The target is nitrogen regulatory protein P-II from Borreliaceae.

Target sequence: MTKFYNYRIEIVSNLSLELDVFECIEKIEQELGESIYYSKIGNVYGKGKKGEKHGNGVWPEENFILIIYTSNQSIVERLKDIVDDLNRSYPTEGINLFVLRNS

Starting nanobody, numbered sequentially along the chain: QVQLQESGGGLVQPGGSLRLSCAASGDTFSIYIRGWYRQSPGKQRELVATISSSGRTAHVYSVKGRFTISRENAKNAWYLQMNSLKPEDTGVYYCHARIYGSEGSWGQGTQVTVSS

Predicted complex (target, then binder):
Amino acid sequence: MTKFYNYRIEIVSNLSLELDVFECIEKIEQELGESIYYSKIGNVYGKGKKGEKHGNGVWPEENFILIIYTSNQSIVERLKDIVDDLNRSYPTEGINLFVLRNS
Amino acid sequence: QVQLQESGGGLVQPGGSLRLSCAASGDTFSIYIRGWYRQSPGKQRELVATISSSGRTAHVYSVKGRFTISRENAKNAWYLQMNSLKPEDTGVYYCHARIYGSEGSWGQGTQVTVSS
């Protein structure tokens, strides 16, 4: 069964923020009265700007990716706000949000 | 002002088990995520596991199925049950308390050595 959505959201985050992210998602679900469905990919490693700030460490940190399909723009906006807040609160951790919009 | 004290480290054979404890004192109501980190020789400190106030947990891939984080609210304590230990688990284990908007607090560490 083919499903169509306006947005694909990807949250790429250091594992140290995983619980913060899920608690924030649960809060958004409660506030909007809607479920936010996601797929999680664990054990993710990569290169990013914050990884370049490591001093003597050579091993990349473990990340995870959440993939969320939705047509609800409020979910997109609230997730963007949460990721911005986490970046302000924990500037040395790594969390990024990517939004692909269906044209 | 949160102070943390680890205990339960030691020397153990491969395949063995250890249980680490972290006792917190001070303003423990300000802690919202409790964690365990470890530092192996020549490496940076890395996350092992975390637990939220609601009981949700996260574990790094290399310890899933072997390590379990838990907490005991009445004692202001959290634990790391380490089973099926491997030599690569050797390191200093630190407990950590995350306090919103701050770097949080660290314990002083407890040595875990897995060796035959």

Both the structures and the binding outcomes described here are computed predictions, not measurements.

Consider S52T+S54T+Y100T. The binder's S52, in CDR2, hydrogen-bonds to target E23, S54 grazes the same glutamate, and Y100 in CDR3 has no stable contact. Relative to the starting design, predicted affinity is lowered. The variant has no reliable placement on the target, so its contacts cannot tell us which mutation is responsible.

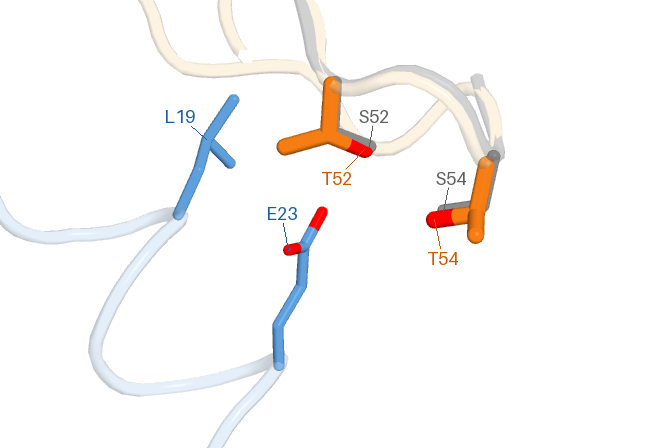
S52T and S54T are overlaid on the earlier pose near target L19 and E23, with old side chains gray, new ones orange and target residues blue. In every panel, a dashed line is a polar contact in that particular model; a bond that most other predictions lack is treated as absent in the text.

The next step is T57K, at a CDR2 threonine that only brushes target L19. The change is predicted to be affinity-neutral. Lysine brushes L19 too, suggesting that this side chain contributes little, and the start remains the working design.

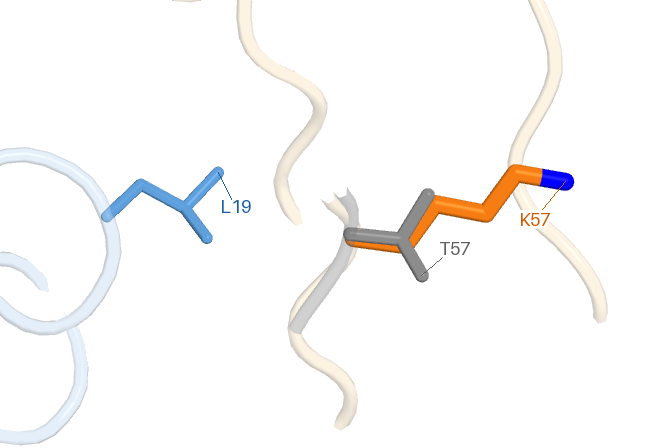
T57K is shown beside target L19.

S52A removes the hydroxyl that bonds to target E23. Predicted binding is about flat, and the mutation is not kept. Alanine makes only glancing contact with target L19 and E23, so the hydrogen bond appears dispensable.

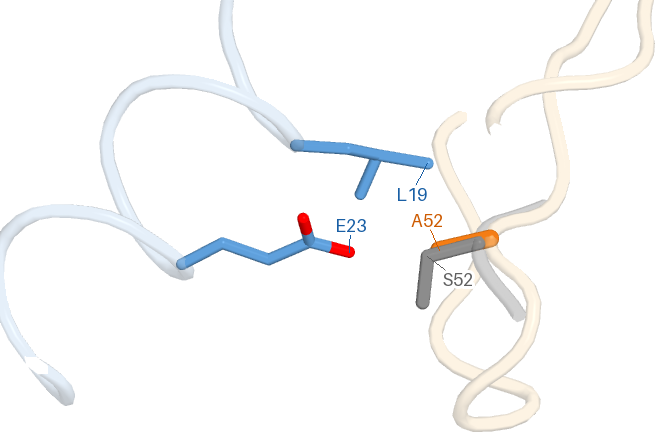
S52A is shown with target L19 and E23.

S52K+R56F replaces that serine along with a CDR2 arginine that lies against target F22 and forms a salt bridge with E26. The pair probably impairs binding severely, and no dependable complex emerges. Phenylalanine cannot keep the salt bridge and lysine may crowd the interface, but this step cannot separate those effects.

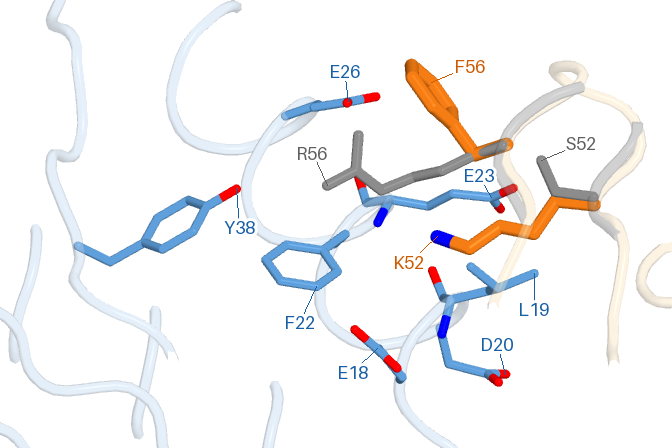
S52K and R56F are overlaid on the earlier pose near target L19, F22, E23 and E26.

In Y32L+A58Y+S102E, the binder's CDR1 tyrosine starts out hydrogen-bonded to target D20 and Y90, A58 rests on target L19, and S102 skims target Y90. With these mutations, the binder's hold is expected to loosen. The pose is uncertain, leaving several possible causes: leucine cannot hydrogen-bond, tyrosine is bulky for an alanine site, and glutamate adds negative charge facing an acidic surface.

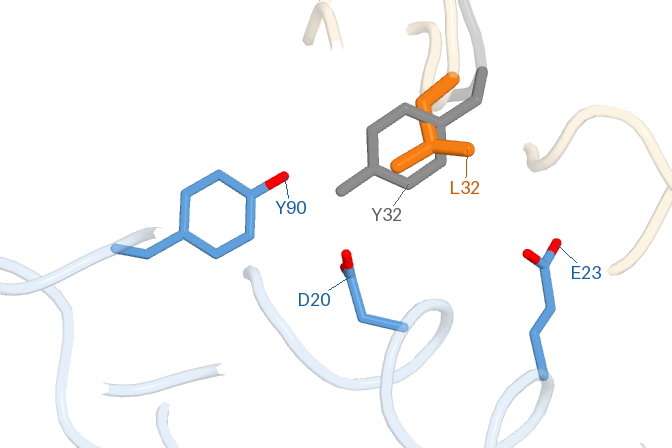
Y32L is overlaid on the earlier pose with target D20, E23 and Y90.

S52K now appears alone, again replacing the serine bonded to target E23. The model says it greatly weakens the interface, and gives no trustworthy pose. Lysine might seem a natural partner for glutamate, but since alanine is tolerated, the likely problem is room for a long side chain. This mutation could be enough to explain the S52K+R56F result.

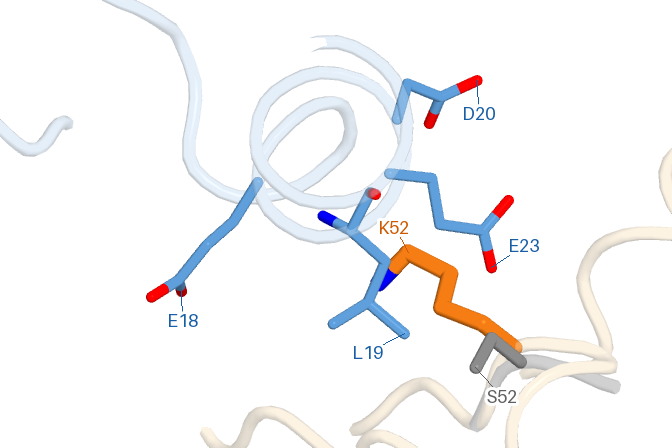
S52K is overlaid on the earlier pose among target E18, L19, D20 and E23.

Take R98L+G101P, both in CDR3. The binder's R98 forms a salt bridge with target D20, hydrogen-bonds to the S16 backbone and lies against Y90, while G101 has no lasting contact. Predicted affinity falls sharply, and the binding mode is unresolved. Leucine can make neither polar interaction, a plausible cause, although proline may also distort the loop.

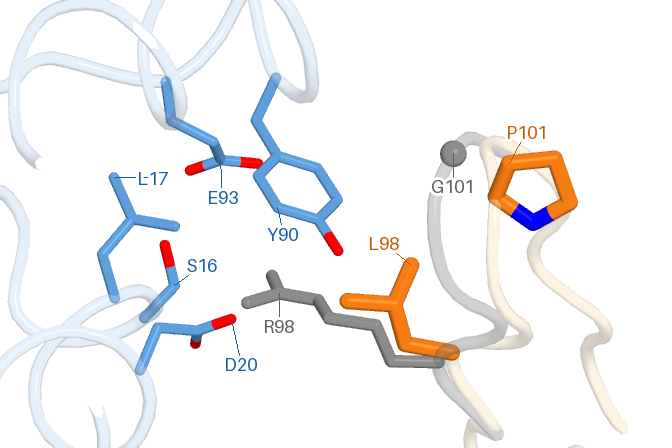
R98L and G101P are overlaid on the earlier pose near target S16, D20 and Y90.

I33V+S52T shortens a CDR1 isoleucine that presses on target L19 and D20, and adds a methyl group to the serine bonded to target E23. The variant is predicted to be strongly affinity-reducing, with no settled pose. Valine may cover L19 less well, or branched threonine may fit poorly; neither is tested alone.

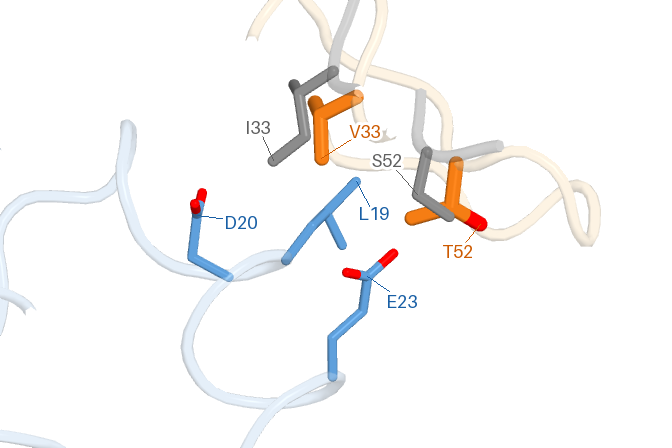
I33V and S52T are shown with target L19, D20 and E23.

Y32R replaces the tyrosine that hydrogen-bonds to target D20 and Y90. Predicted binding goes up, and this becomes the working design. Arginine keeps a hydrogen bond to Y90 and forms salt bridges with both D20 and E23, although binder I33 loses its contact with D20. These two acids lie about a helical turn apart, so the gain probably comes from one positively charged group reaching both.

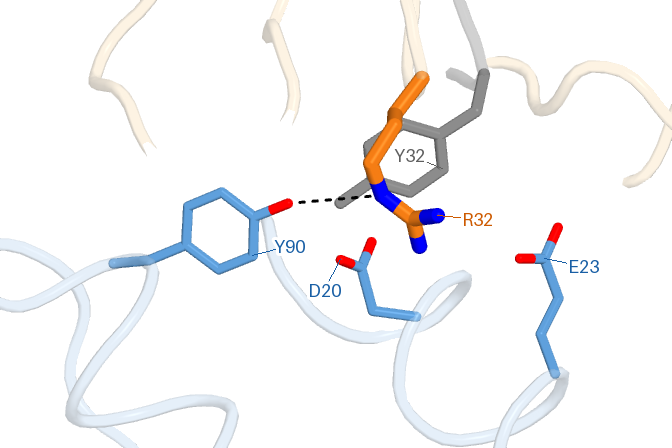
Y32R is shown with target D20, E23 and Y90.

R32Y+R56G+Y100W reverses that mutation, removes the arginine paired with target E26, and enlarges a tyrosine that grazes target Y90. The combination probably does major harm to binding, and the model cannot place it with confidence. Giving up salt bridges to D20, E23 and E26 at once is the likeliest reason, while the tryptophan's role is unknown.

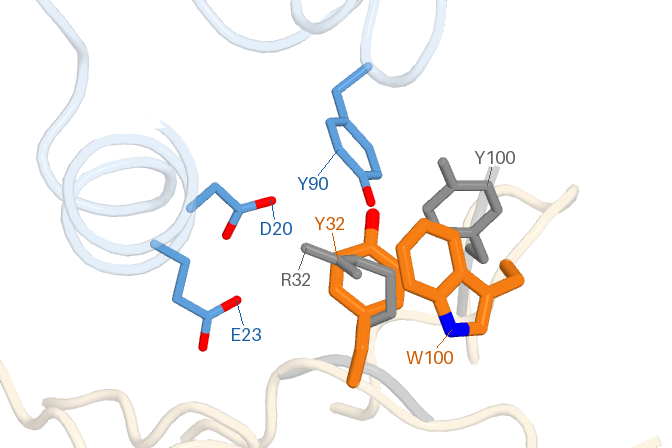
R32Y and Y100W are overlaid on the earlier pose with target D20, E23 and Y90.

S52F changes a serine that, in the working design, sits against target L19. With phenylalanine present, the hold is expected to loosen drastically, and no clear pose is found. Even with a leucine to pack against, the ring is probably too large, echoing the lysine result.

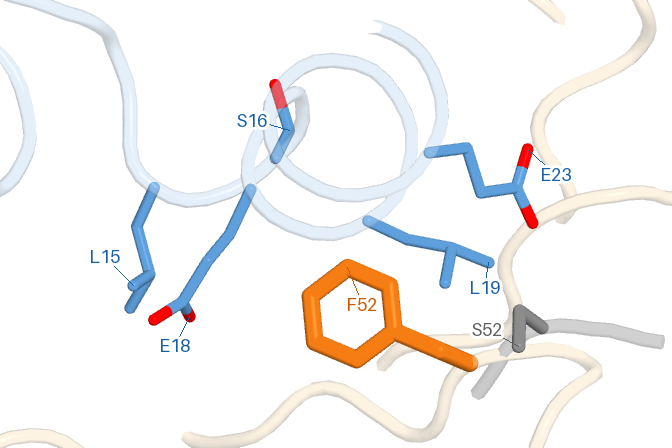
S52F is shown near target L15, E18, L19 and E23.

A58P+G101A alters the alanine resting on target L19 and a glycine now lightly touching target S89 and Y90. The model says the interface is much weaker, with its geometry uncertain. Backbone effects may be responsible, since proline removes an amide hydrogen and alanine restricts shapes that glycine allows.

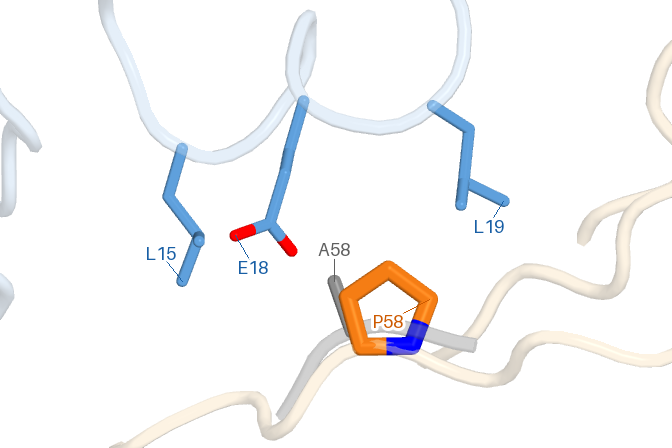
A58P is shown with target L15, E18 and L19.

Consider S52A+R98Y+I99K. The binder's S52 contacts target L19, R98 engages target S16, D20 and Y90, and I99 just reaches Y90. Predicted affinity is greatly lowered, and no credible pose results. S52A was neutral in the starting design, which points toward the CDR3 mutations. Tyrosine cannot replace the salt bridge to D20, but I99K may contribute too.

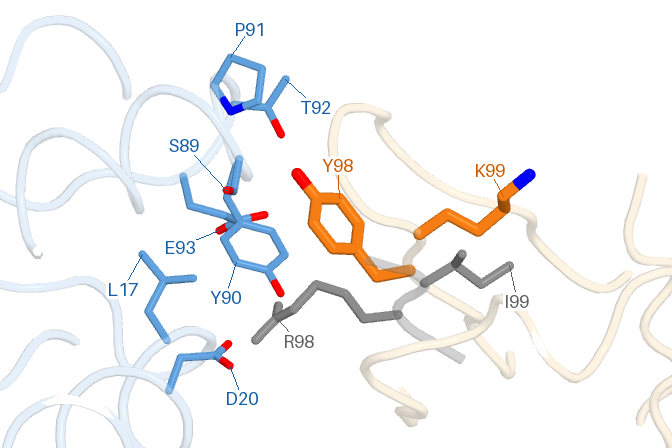
R98Y and I99K are shown near target D20, S89, Y90 and E93.

R98I+E103Q replaces the same arginine and a CDR3 glutamate that skims target T92. This is predicted to be a heavily affinity-reducing change, again without a reliable complex. Every variant lacking R98 has fared very badly, suggesting that its polar network matters, though each carries other mutations.

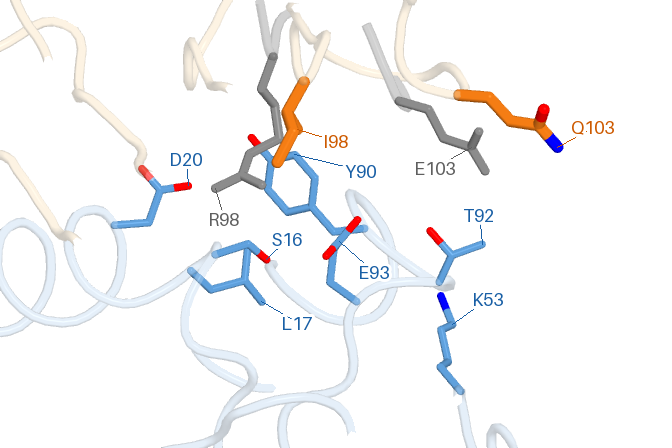
R98I and E103Q are shown near target S16, D20, Y90 and T92.

G104Q adds a side chain at a CDR3 position with no consistent target contact. Predicted binding is up, and the mutation joins Y32R in the working design. Glutamine lies against target Y90. Elsewhere, binder R98 gains a salt bridge to target E93, S102 a hydrogen bond to target S89, and T50 a contact with target L19, while V60 loses one with target E62. The benefit may therefore come partly from a better-seated loop.

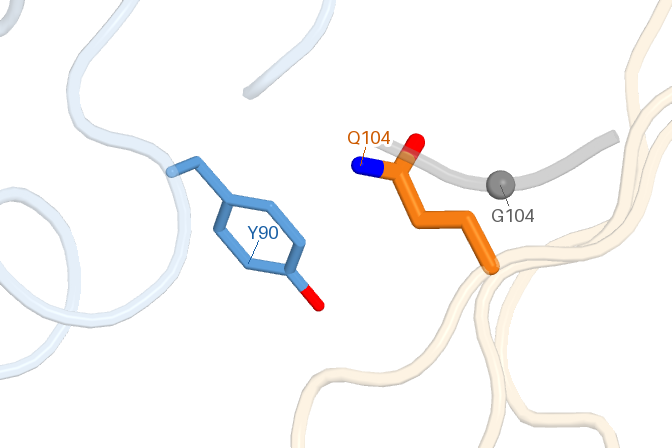
G104Q is shown beside target Y90.

In I33E+T57S+S102G, the binder's isoleucine starts against target L19 and D20, T57 brushes L19, and S102 hydrogen-bonds to target S89. Together these probably impair binding badly, and the pose is left in doubt. I33E is the leading suspect, because it trades hydrophobic contact for a negative charge beside D20, but it is not isolated.

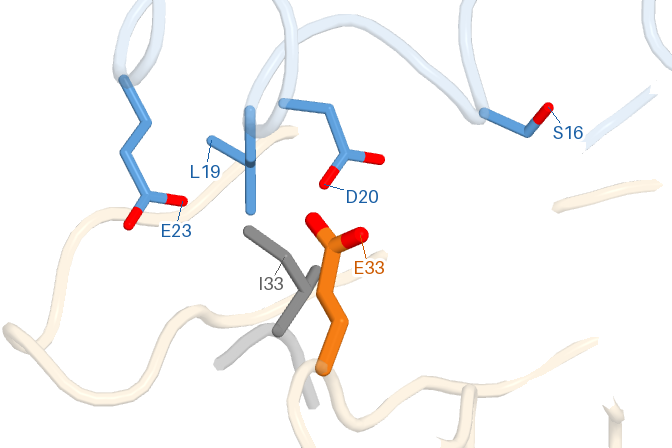
I33E is shown with target S16, L19, D20 and E23.

S54K+A58V changes a CDR2 serine with no regular contact and the alanine on target L19. Provided both are present, the hold is expected to tighten, and both enter the working design. Lysine forms a salt bridge with target E26, and valine spreads across target L15, E18 and L19, while binder T50 loses its L19 contact. Added charge pairing and fuller packing are both plausible contributors.

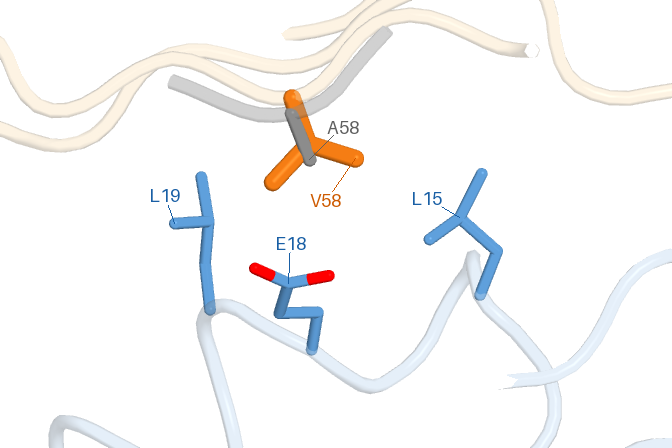
A58V is shown against target L15, E18 and L19.

F29S+S52D+S102G replaces a CDR1 phenylalanine with no persistent contact, a serine now just grazing target L19, and the serine bonded to target S89. The model says this strengthens the interface, so all three are kept. Binder S29 still makes no steady contact, G102 only skims target S89 and Y90, and D52 packs against L19 but sits near the like-charged target E23. Binder I33 gains contact with E23, while R56 loses its packing on target L19 and F22. These contacts do not readily explain the improvement, and no single mutation can be credited.

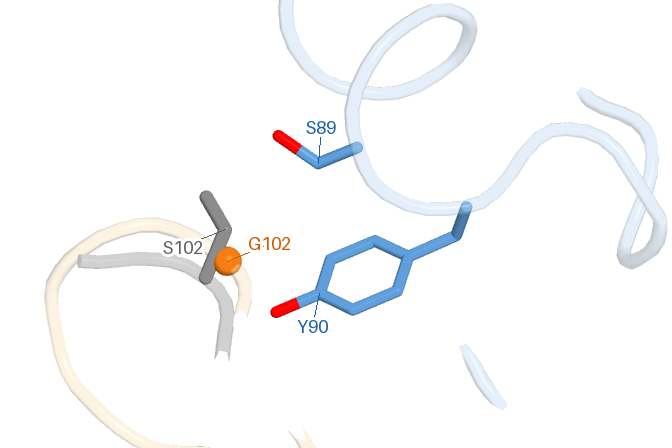
S102G is shown with target S89 and Y90.

The best design overall carries F29S+Y32R+S52D+S54K+A58V+S102G+G104Q. It is predicted to bind far better than the start, with a confidently modelled interface.

Final sequence: QVQLQESGGGLVQPGGSLRLSCAASGDTSSIRIRGWYRQSPGKQRELVATIDSKGRTVHVYSVKGRFTISRENAKNAWYLQMNSLKPEDTGVYYCHARIYGGEQSWGQGTQVTVSS

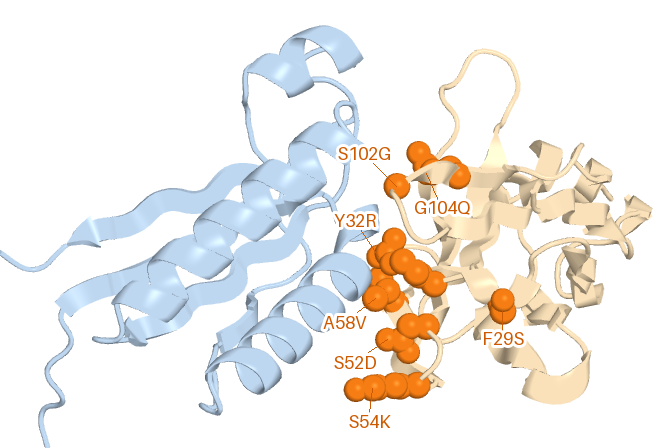
The final complex shows the target in pale blue, the binder in pale orange and the mutated side chains as orange spheres.

For this target, the predictions favor positive side chains facing its acidic residues: binder R32 against D20 and E23, R98 against D20 and E93, and K54 and R56 against E26. The clearest evidence is for R32, which was tested alone. Target Y90 offers further contact to R32, R98 and a glutamine at binder position 104.

Beside these charges, target L15 and L19 appear to suit aliphatic side chains, supplied by binder I33, L47, V58 and V60. The framework residues L47 and V60, along with Y61, which contacts target N43 and E62, were never varied.

Binder position 52 seems to need a compact side chain: serine, alanine and aspartate all occur in designs predicted to hold or improve, whereas lysine and phenylalanine each do great harm alone. With less certainty, because the mutations came in combinations, the predictions argue against replacing R56 or R98, shrinking or charging I33, and placing threonine at 52 or tyrosine or proline at 58. Added positive charge appears to help where it has both room and an acid within reach.